Designing a nanobody against a putative quinol monooxygenase

A binder at this site has two kinds of chemistry to satisfy. On the target, a putative quinol monooxygenase from Exiguobacterium, greasy helix and strand side chains lie beside a polar stretch of strand, so a partner must cover hydrocarbon without stranding polar groups. All structures and outcomes here are computed, and none has been checked by experiment.

Target: MKMYALIGKLVTRSGNRDKLVSILSEAAKEVGGIAGCEAYRVHVSLDEPDTVFVYEVWKSEETHQASLTIPEVKAYIDQARPILENVERIATLELRS

Starting nanobody: DVQLVESGGGLVHPGGSLRLSCAASGRTSSIESSGWFRQAPGKDREFVAAITRIFELTYYADSVQGRFTISRDNDKNSVYLQMNSLKPEDTAVYYCAASRRISILTSAEEYDYWGRGTQVTVSS

In silico complex, binder last:
């Protein structure tokens, strides 16, 4: 099976970048323990204020989709929702090396 | 592919409420963003509200902010528009739209799928 990767862009409401980083850093610890997750890396943008990027690698798209239904993952989504301005999928990728 | 069907339109007095529904069928797993647009006679189609599947982030046109609420029900493959405090200016055909793109989308050109519309008339 070919590994599935994605880059997500999350724009926070003004002044909430570090709060989002905290939520996602805790999610990264939890998600990194989920079967099928190969990487979960949280980045702040050096160019755009209030902007966070997440790089994820999963064994398959299906394992990524299944993770969104896990109660602990849903809890992190719920925590993030009130401080988010927008979300965008920047890329979906196939890991080759 | 994806088909969208709106319902719930009708005639209502000023200050009244209506709830529009948009049922999706077909390849509904491809839908990542949904929205409502409206078109009054003699006017251009205008953005009303949008919602994302991921995080359920919402965005509203200024003219409806605080009066309209967009929501979704994943189990029923449906998107709703609760319209409160309706005004004669809200009279229009309302269109449901959906996109494969993950983002809040406010331009009609960004949407891939459209319903046929449902008439809302607000009249004293």
């Amino acid at each position: 099976m070919k590994m599935y990767a994605l880059i997500g862009k999350l724009v926070t409401r003004s002044g909430n970048r570090d709060k989002l980083v905290s939520i996602l850093s805790e999610a990264a610890k939890e998600v990194g323990g989920i079967a099928g997750c190969e990487a979960y890396r949280v980045h702040v943008s050096l160019d755009e204020p209030d902007t966070v990027f997440v790089y994820e690698v999963w064994k398959s798209e299906e394992t990524h989709q299944a993770s969104l239904t896990i109660p602990e993952v849903k809890a992190y989504i719920d925590q993030a929702r009130p401080i988010l301005e927008n979300v965008e999928r920047i890329a979906t990728l196939e890991l080759r090396s | 592919d994806v088909q969208l069907v709106e319902s719930g339109g009708g005639l209502v007095h000023p200050g009244g409420s209506l709830r529009l529904s948009c049922a999706a069928s077909g390849r509904t797993s491809s839908i990542e963003s949904s929205g409502w647009f409206r078109q009054a006679p003699g006017k251009d189609r205008e953005f009303v509200a949008a919602i994302t599947r991921i995080f359920e982030l919402t965005y509203y046109a200024d003219s409806v902010q605080g009066r309209f609420t967009i929501s979704r029900d994943n189990d029923k493959n449906s998107v709703y528009l609760q319209m409160n405090s309706l005004k004669p200016e809200d009279t229009a055909v309302y269109y449901c739209a959906a996109s494969r793109r993950i983002s809040i989308l406010t331009s009609a050109e960004e949407y891939d799928y459209w319903g046929r519309g449902t008439q809302v008339t607000v009249s004293s």

Numbering is sequential along each chain, not by an antibody scheme. Initially, the nanobody's CDR2 loop meets the target's hydrophobic patch, while CDR3 lies along target residues N86 to R89. Every substitution is made in the nanobody and judged against the current lead, the best design so far.

1. What do R53K and I54L do in CDR2? R53 only grazes the target's Q65, and I54 its L68 and V87. The pair outperforms the start in silico and becomes the current lead. K53 has no steady contact and L54 just brushes V87, so the contacts leave the gain unexplained.

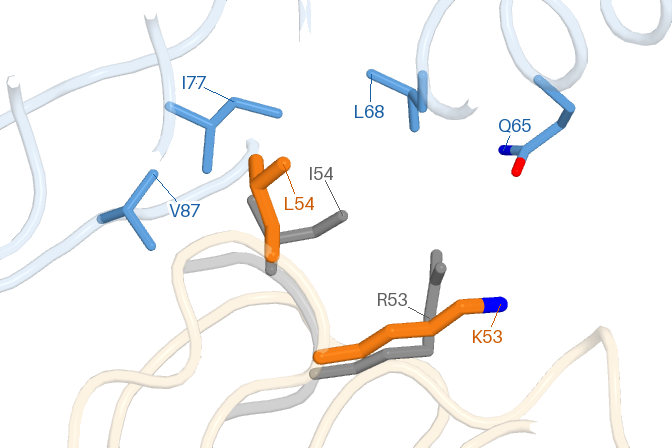
R53K and I54L near target Q65, L68 and V87, with old side chains gray, new ones orange and target residues blue. Only one of the repeated predictions is pictured each time, with dashes for its possible hydrogen bonds; the text goes by what most predictions agree on, which may be fewer bonds.

2. How does F55I fare with I102G? F55 rests against target L10, I77, A80, L84 and V87, with a backbone hydrogen bond to R81. I102, in CDR3, lies on target V87, E88 and R89, bonding backbone to backbone with R89. The design underperforms badly in silico, with no reliable binding mode. Both substitutions remove hydrophobic surface, and either could be responsible.

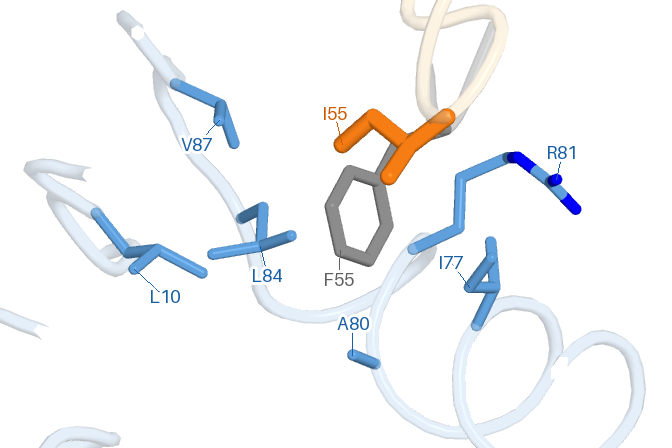
F55I among target L10, I77, A80, L84 and V87.

3. What about I102V alone? This takes one carbon from the side chain covering target V87 to R89. It is predicted to be beneficial and joins the current lead. Valine keeps all three partners and the backbone bond, suggesting that a compact, strand-favoring residue is enough here.

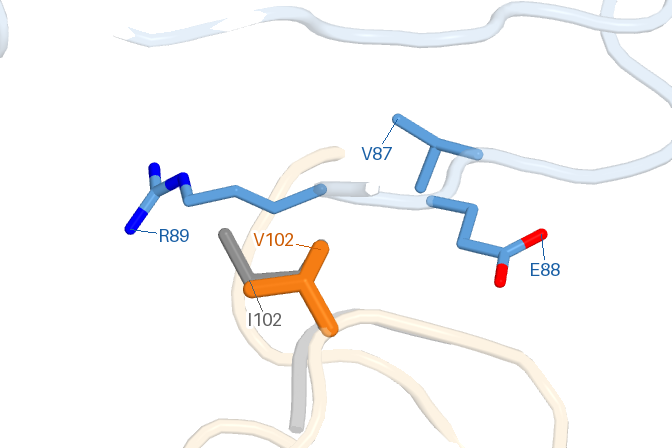
I102V beside target V87, E88 and R89.

4. What happens with E32Y in CDR1? E32 makes only glancing contact with the target's R89. The substitution is predicted to be strongly deleterious. Y32 leans on R89 and hydrogen-bonds to target Q65, but V102 loses its backbone bond, and S103 trades its bond to target N86 for one to the backbone of V87. The ring seems to gain contacts by disturbing CDR3.

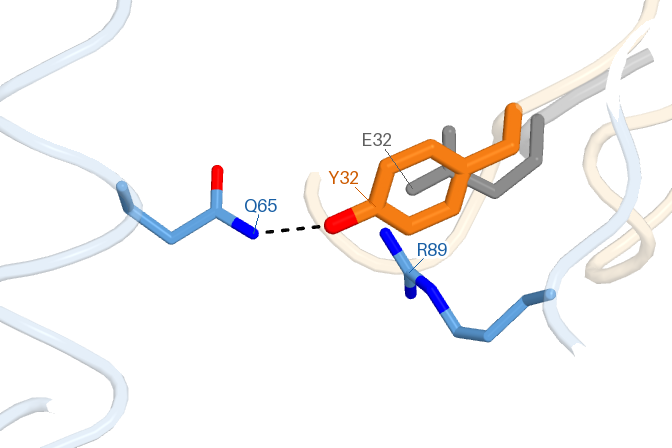
E32Y with target Q65 and R89.

5. Can F55D and L57F go in together? F55 occupies the hydrophobic patch, and L57 lies against target R81, L84, N86 and V87. In silico the design underperforms by a wide margin and finds no convincing placement. Burying a carboxylate among greasy side chains is probably costly, though F57 may contribute.

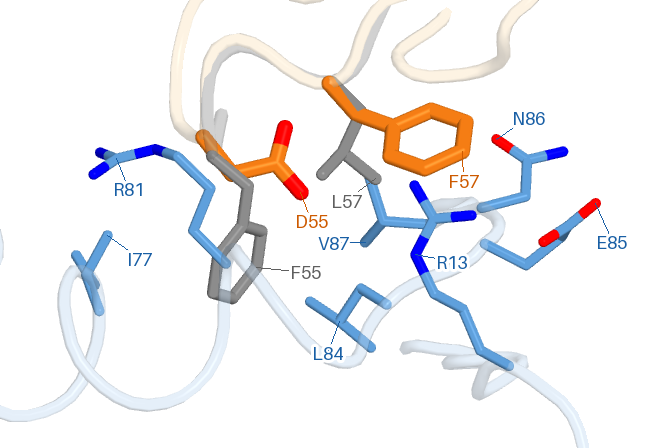
F55D and L57F, laid onto the earlier design's pose, near target I77, L84 and V87.

6. What follows from R101S and I104M in CDR3? R101 forms a salt bridge with target E88, while I104 touches target N86 and bonds to it through the backbone. The predicted effect is severely deleterious, leaving the complex uncertain. Losing the charge pair or the branched side chain might loosen the loop.

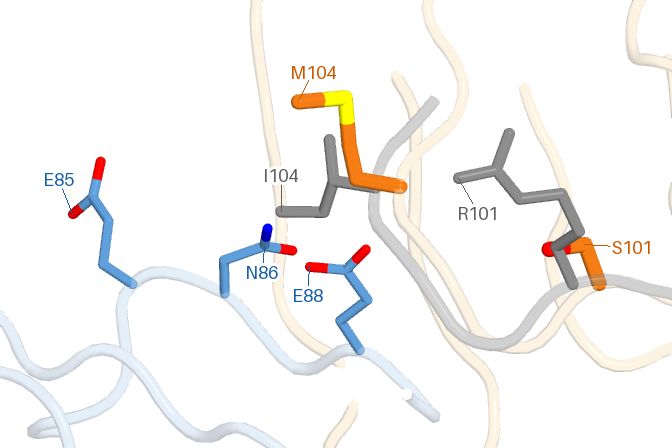
R101S and I104M near target N86 and E88.

7. How does the target respond to F55R? The existing ring sits among target L10, I77, A80, L84 and V87. Arginine underperforms heavily in silico, with no dependable docking. This single substitution implicates position 55 directly: a charge likely suits the greasy patch poorly, especially near the target's own R81.

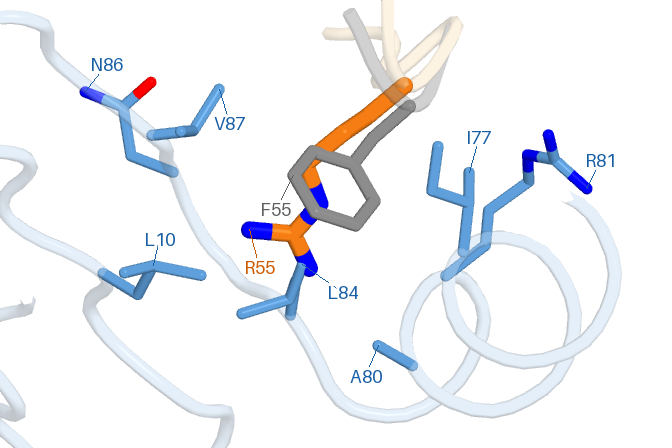
F55R, laid onto the earlier design's pose, among target L10, I77, R81 and V87.

8. And F55L with L57M? The two original residues share target R81, L84 and V87. Their replacement is predicted to be highly deleterious, and no clear binding mode emerges. Both newcomers are hydrophobic, so shape or ring area may matter as well as greasiness.

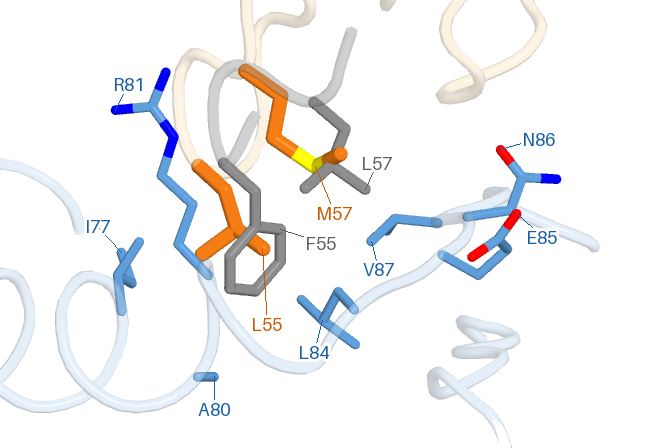
F55L and L57M near target R81, L84 and V87.

9. Where do F55W and S103F lead? F55 covers the hydrophobic patch, and S103 hydrogen-bonds to target N86. The design greatly underperforms in silico and cannot be placed with confidence. Phenylalanine cannot replace the serine hydroxyl, but both substitutions add bulk and this design cannot separate them.

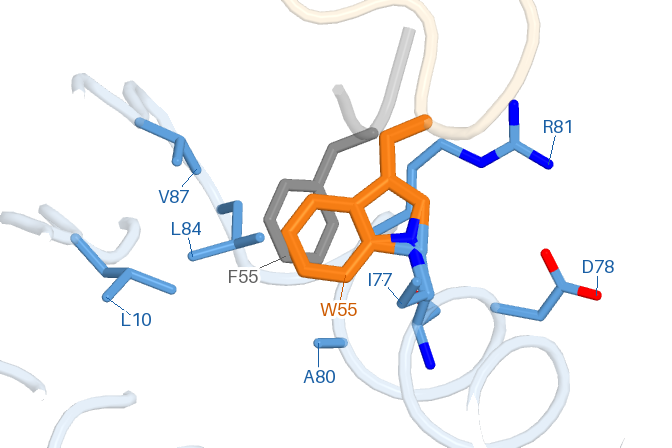
F55W near target L10, I77, L84 and V87.

10. What comes of L57F plus S103L? Both original residues meet the target's N86, L57 by packing and S103 by a hydrogen bond. A large deleterious effect is predicted, with no settled arrangement of the two proteins. Crowding around N86, or the loss of its polar partner, could explain it.

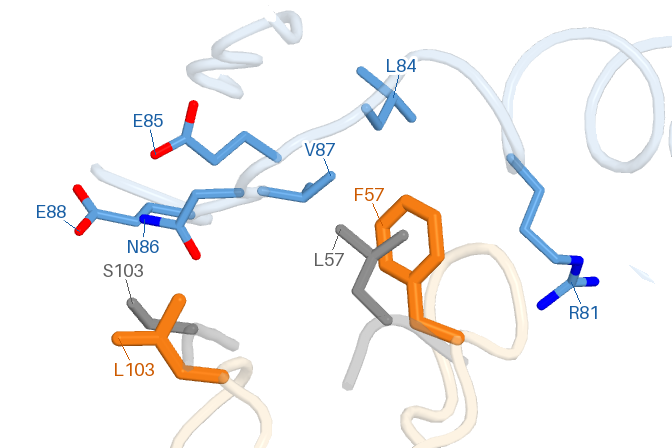
L57F and S103L near target L84, N86 and E88.

11. How do E56Y and V102P play out? The nanobody's E56 skims target R81, while V102 holds the backbone bond to target R89. The pair underperforms sharply in silico and yields no trustworthy complex. Proline lacks an amide hydrogen and pairs poorly with strands, making it a suspect, although a negative charge is also lost.

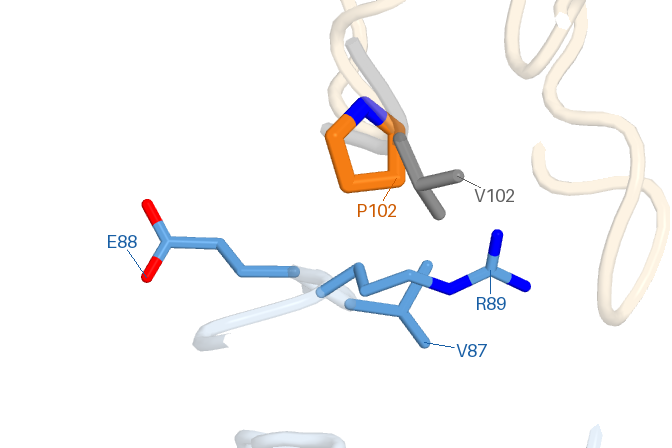
V102P beside target V87, E88 and R89.

12. What is the effect of E32G with F55M? E32 hardly reaches target R89, whereas F55 has five hydrophobic partners. The combination is predicted to be very deleterious, its binding mode unresolved. Flexible methionine may be a poor stand-in for a flat ring, and glycine may slacken CDR1.

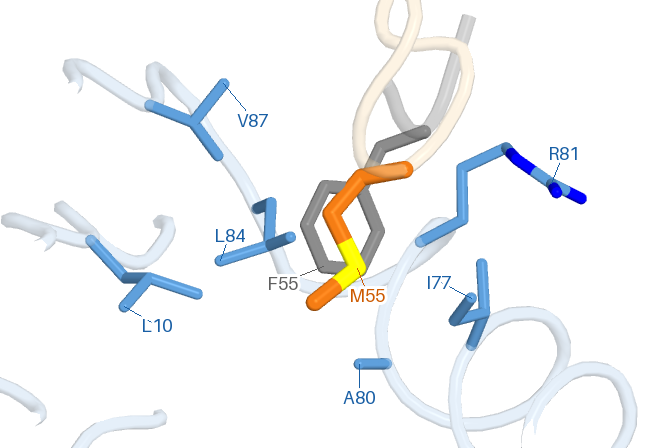
F55M among target L10, I77, L84 and V87.

13. What do L54Y and S103N bring? L54 brushes target V87, and S103 bonds to target N86. This design underperforms markedly in silico. Y54 settles on V87, N103 lies against target E88, and the nanobody's K53 and E56 gain hydrogen bonds to target Q65 and R81. However, the N86 bond at position 103 goes, as do the backbone bonds of V102 and I104, which probably outweighs the gains.

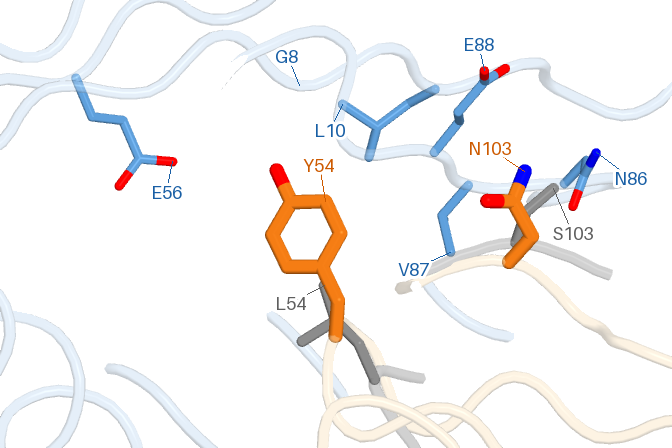
L54Y and S103N near target N86, V87 and E88.

14. How about F55W with L57V? F55 spans the hydrophobic patch, with L57 alongside on target R81, L84, N86 and V87. The pair outperforms the current lead in silico and replaces it. W55 contacts target L10, I77 and L84 and keeps the backbone bond to R81. V57 covers target L84 through V87, and the nanobody's Y59 now reaches target E85. The smaller neighbor may make room for tryptophan, or design 9 may have suffered mainly from S103F.

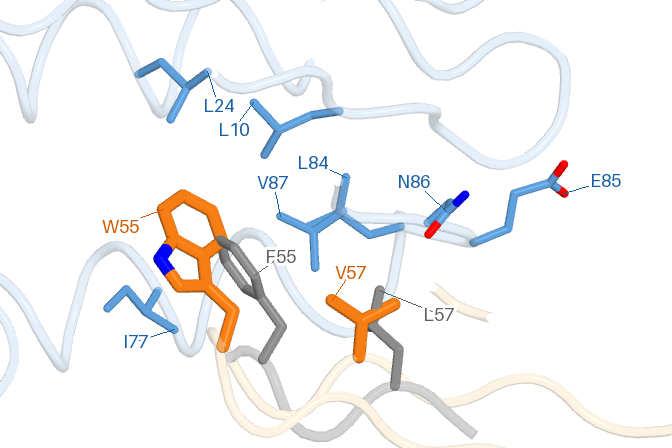
F55W and L57V near target L10, I77, L84 and E85.

15. What do L54D and I104L change? In the current lead, L54 rests on target V87, and I104 both touches and backbone-bonds to target N86. The prediction is strongly deleterious, with no credible docking. Aspartate puts charge against hydrocarbon, while leucine's different branching may unsettle CDR3.

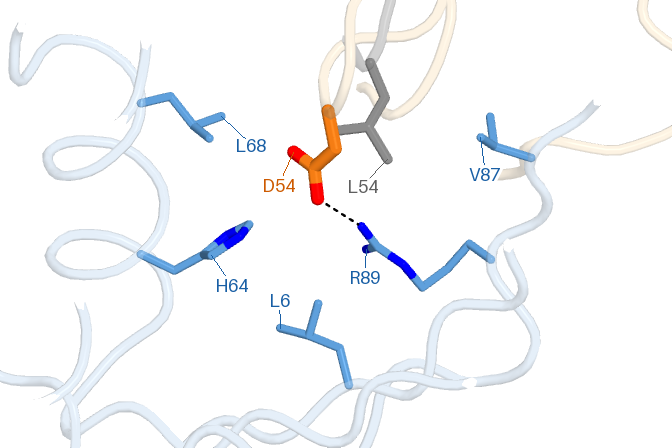
L54D near target L68, V87 and R89.

16. What results from R101V and V102Y? R101 now only grazes target E88, while V102 lies on E88 and R89 and keeps its backbone bond. The design underperforms in silico, though not drastically. Y102 retains that bond and adds target V87, V101 has no steady contact, and the nanobody's E32 gains a salt bridge to R89. In CDR2, T52 and L54 lose V87, as L54 moves to target L68 and W55 picks up V87. This reshuffled packing may account for the decline.

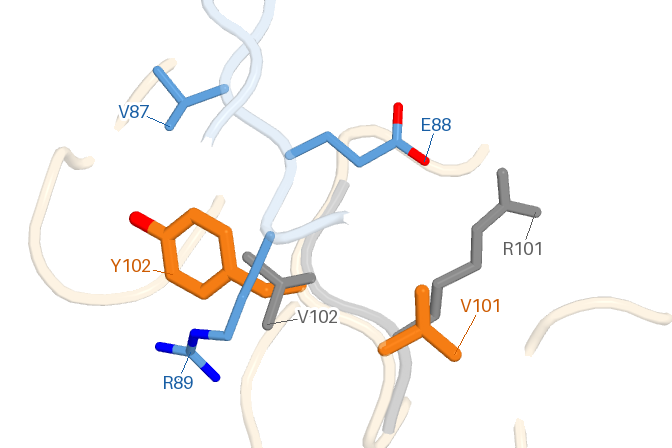
R101V and V102Y beside target V87, E88 and R89.

17. What does T52W do on its own? The small T52 in CDR2 sits against target V87. The substitution is predicted to be severely deleterious, and the nanobody has no well-defined position. There is probably too little room for an indole.

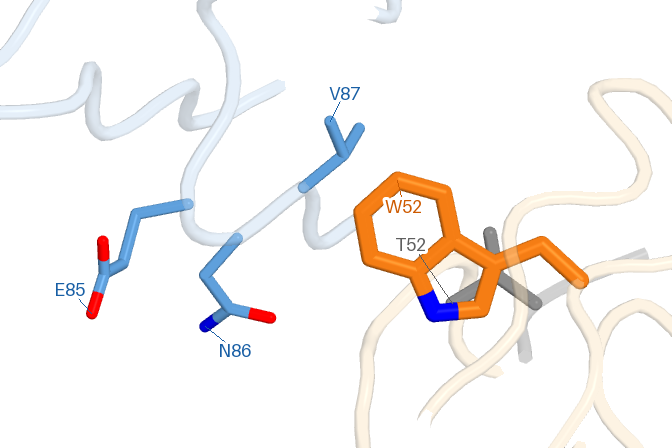
T52W near target E85, N86 and V87.

18. And E56L by itself? The nanobody's E56 makes only faint contact with target R81. Leucine underperforms by a long way in silico. It brushes R81 just as lightly, so contacts do not explain the drop. Glutamate may offer longer-range attraction to the arginine or support the loop's shape.

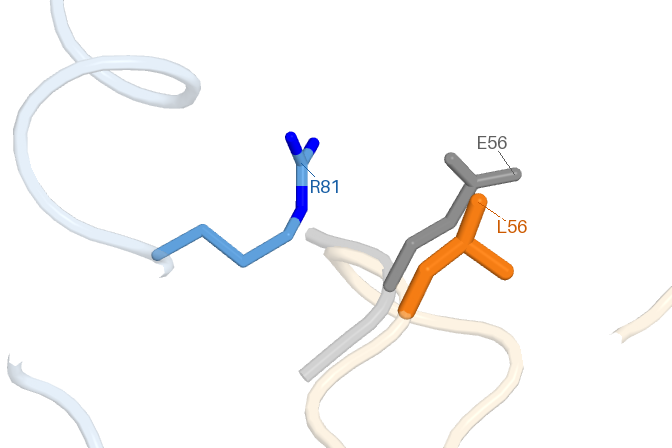
E56L beside target R81.

19. How do V57Q and T58D fare? V57 covers target L84 through V87, and T58 skims target R13 and L84. The pair is predicted to be highly deleterious, giving no reliable complex. More polar groups beside L84 may spoil the packing, though neither substitution is isolated.

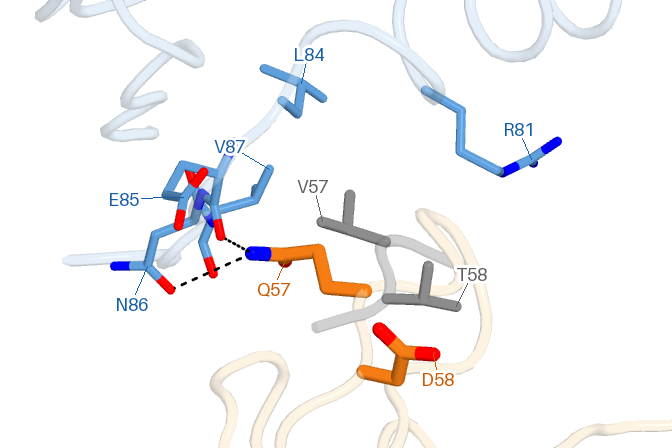
V57Q and T58D near target L84, E85, N86 and V87.

Design 14 is the best overall, carrying R53K, I54L, F55W, L57V and I102V. It far outperforms the start in silico, and its interface is predicted with confidence.

Final nanobody: DVQLVESGGGLVHPGGSLRLSCAASGRTSSIESSGWFRQAPGKDREFVAAITKLWEVTYYADSVQGRFTISRDNDKNSVYLQMNSLKPEDTAVYYCAASRRVSILTSAEEYDYWGRGTQVTVSS

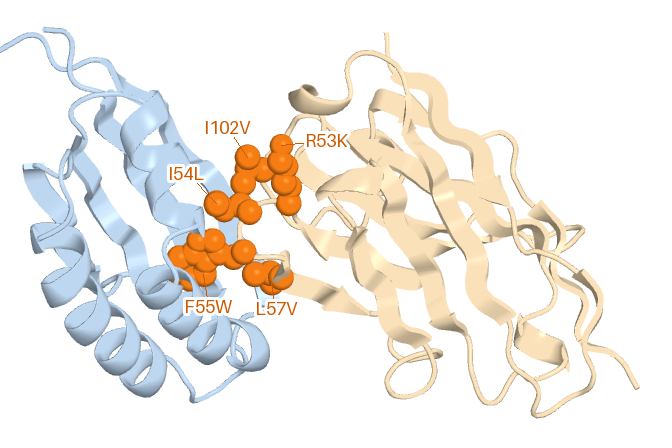
The final complex, with the target pale blue, the nanobody pale orange and side chains that differ from the start as orange spheres.

For this target, the predictions favor an aromatic residue at nanobody position 55, set against target L10, I77 and L84, ideally tryptophan paired with valine at 57. Around it, they favor small T52 and hydrophobic L54 on target V87, Y59 on target E85, and glutamate at 56 despite its sparse contacts. In CDR3, they favor compact V102 with its backbone bond to target R89, and S103 and I104 hydrogen-bonded to target N86.

They disfavor arginine at 55, tryptophan at 52, tyrosine at 32 and leucine at 56. Non-aromatic residues at 55 and larger ones at 103 also look unpromising, although most of that evidence comes from paired substitutions. In these models, new contacts do not make up for disrupting CDR3's hydrogen bonds to the target strand.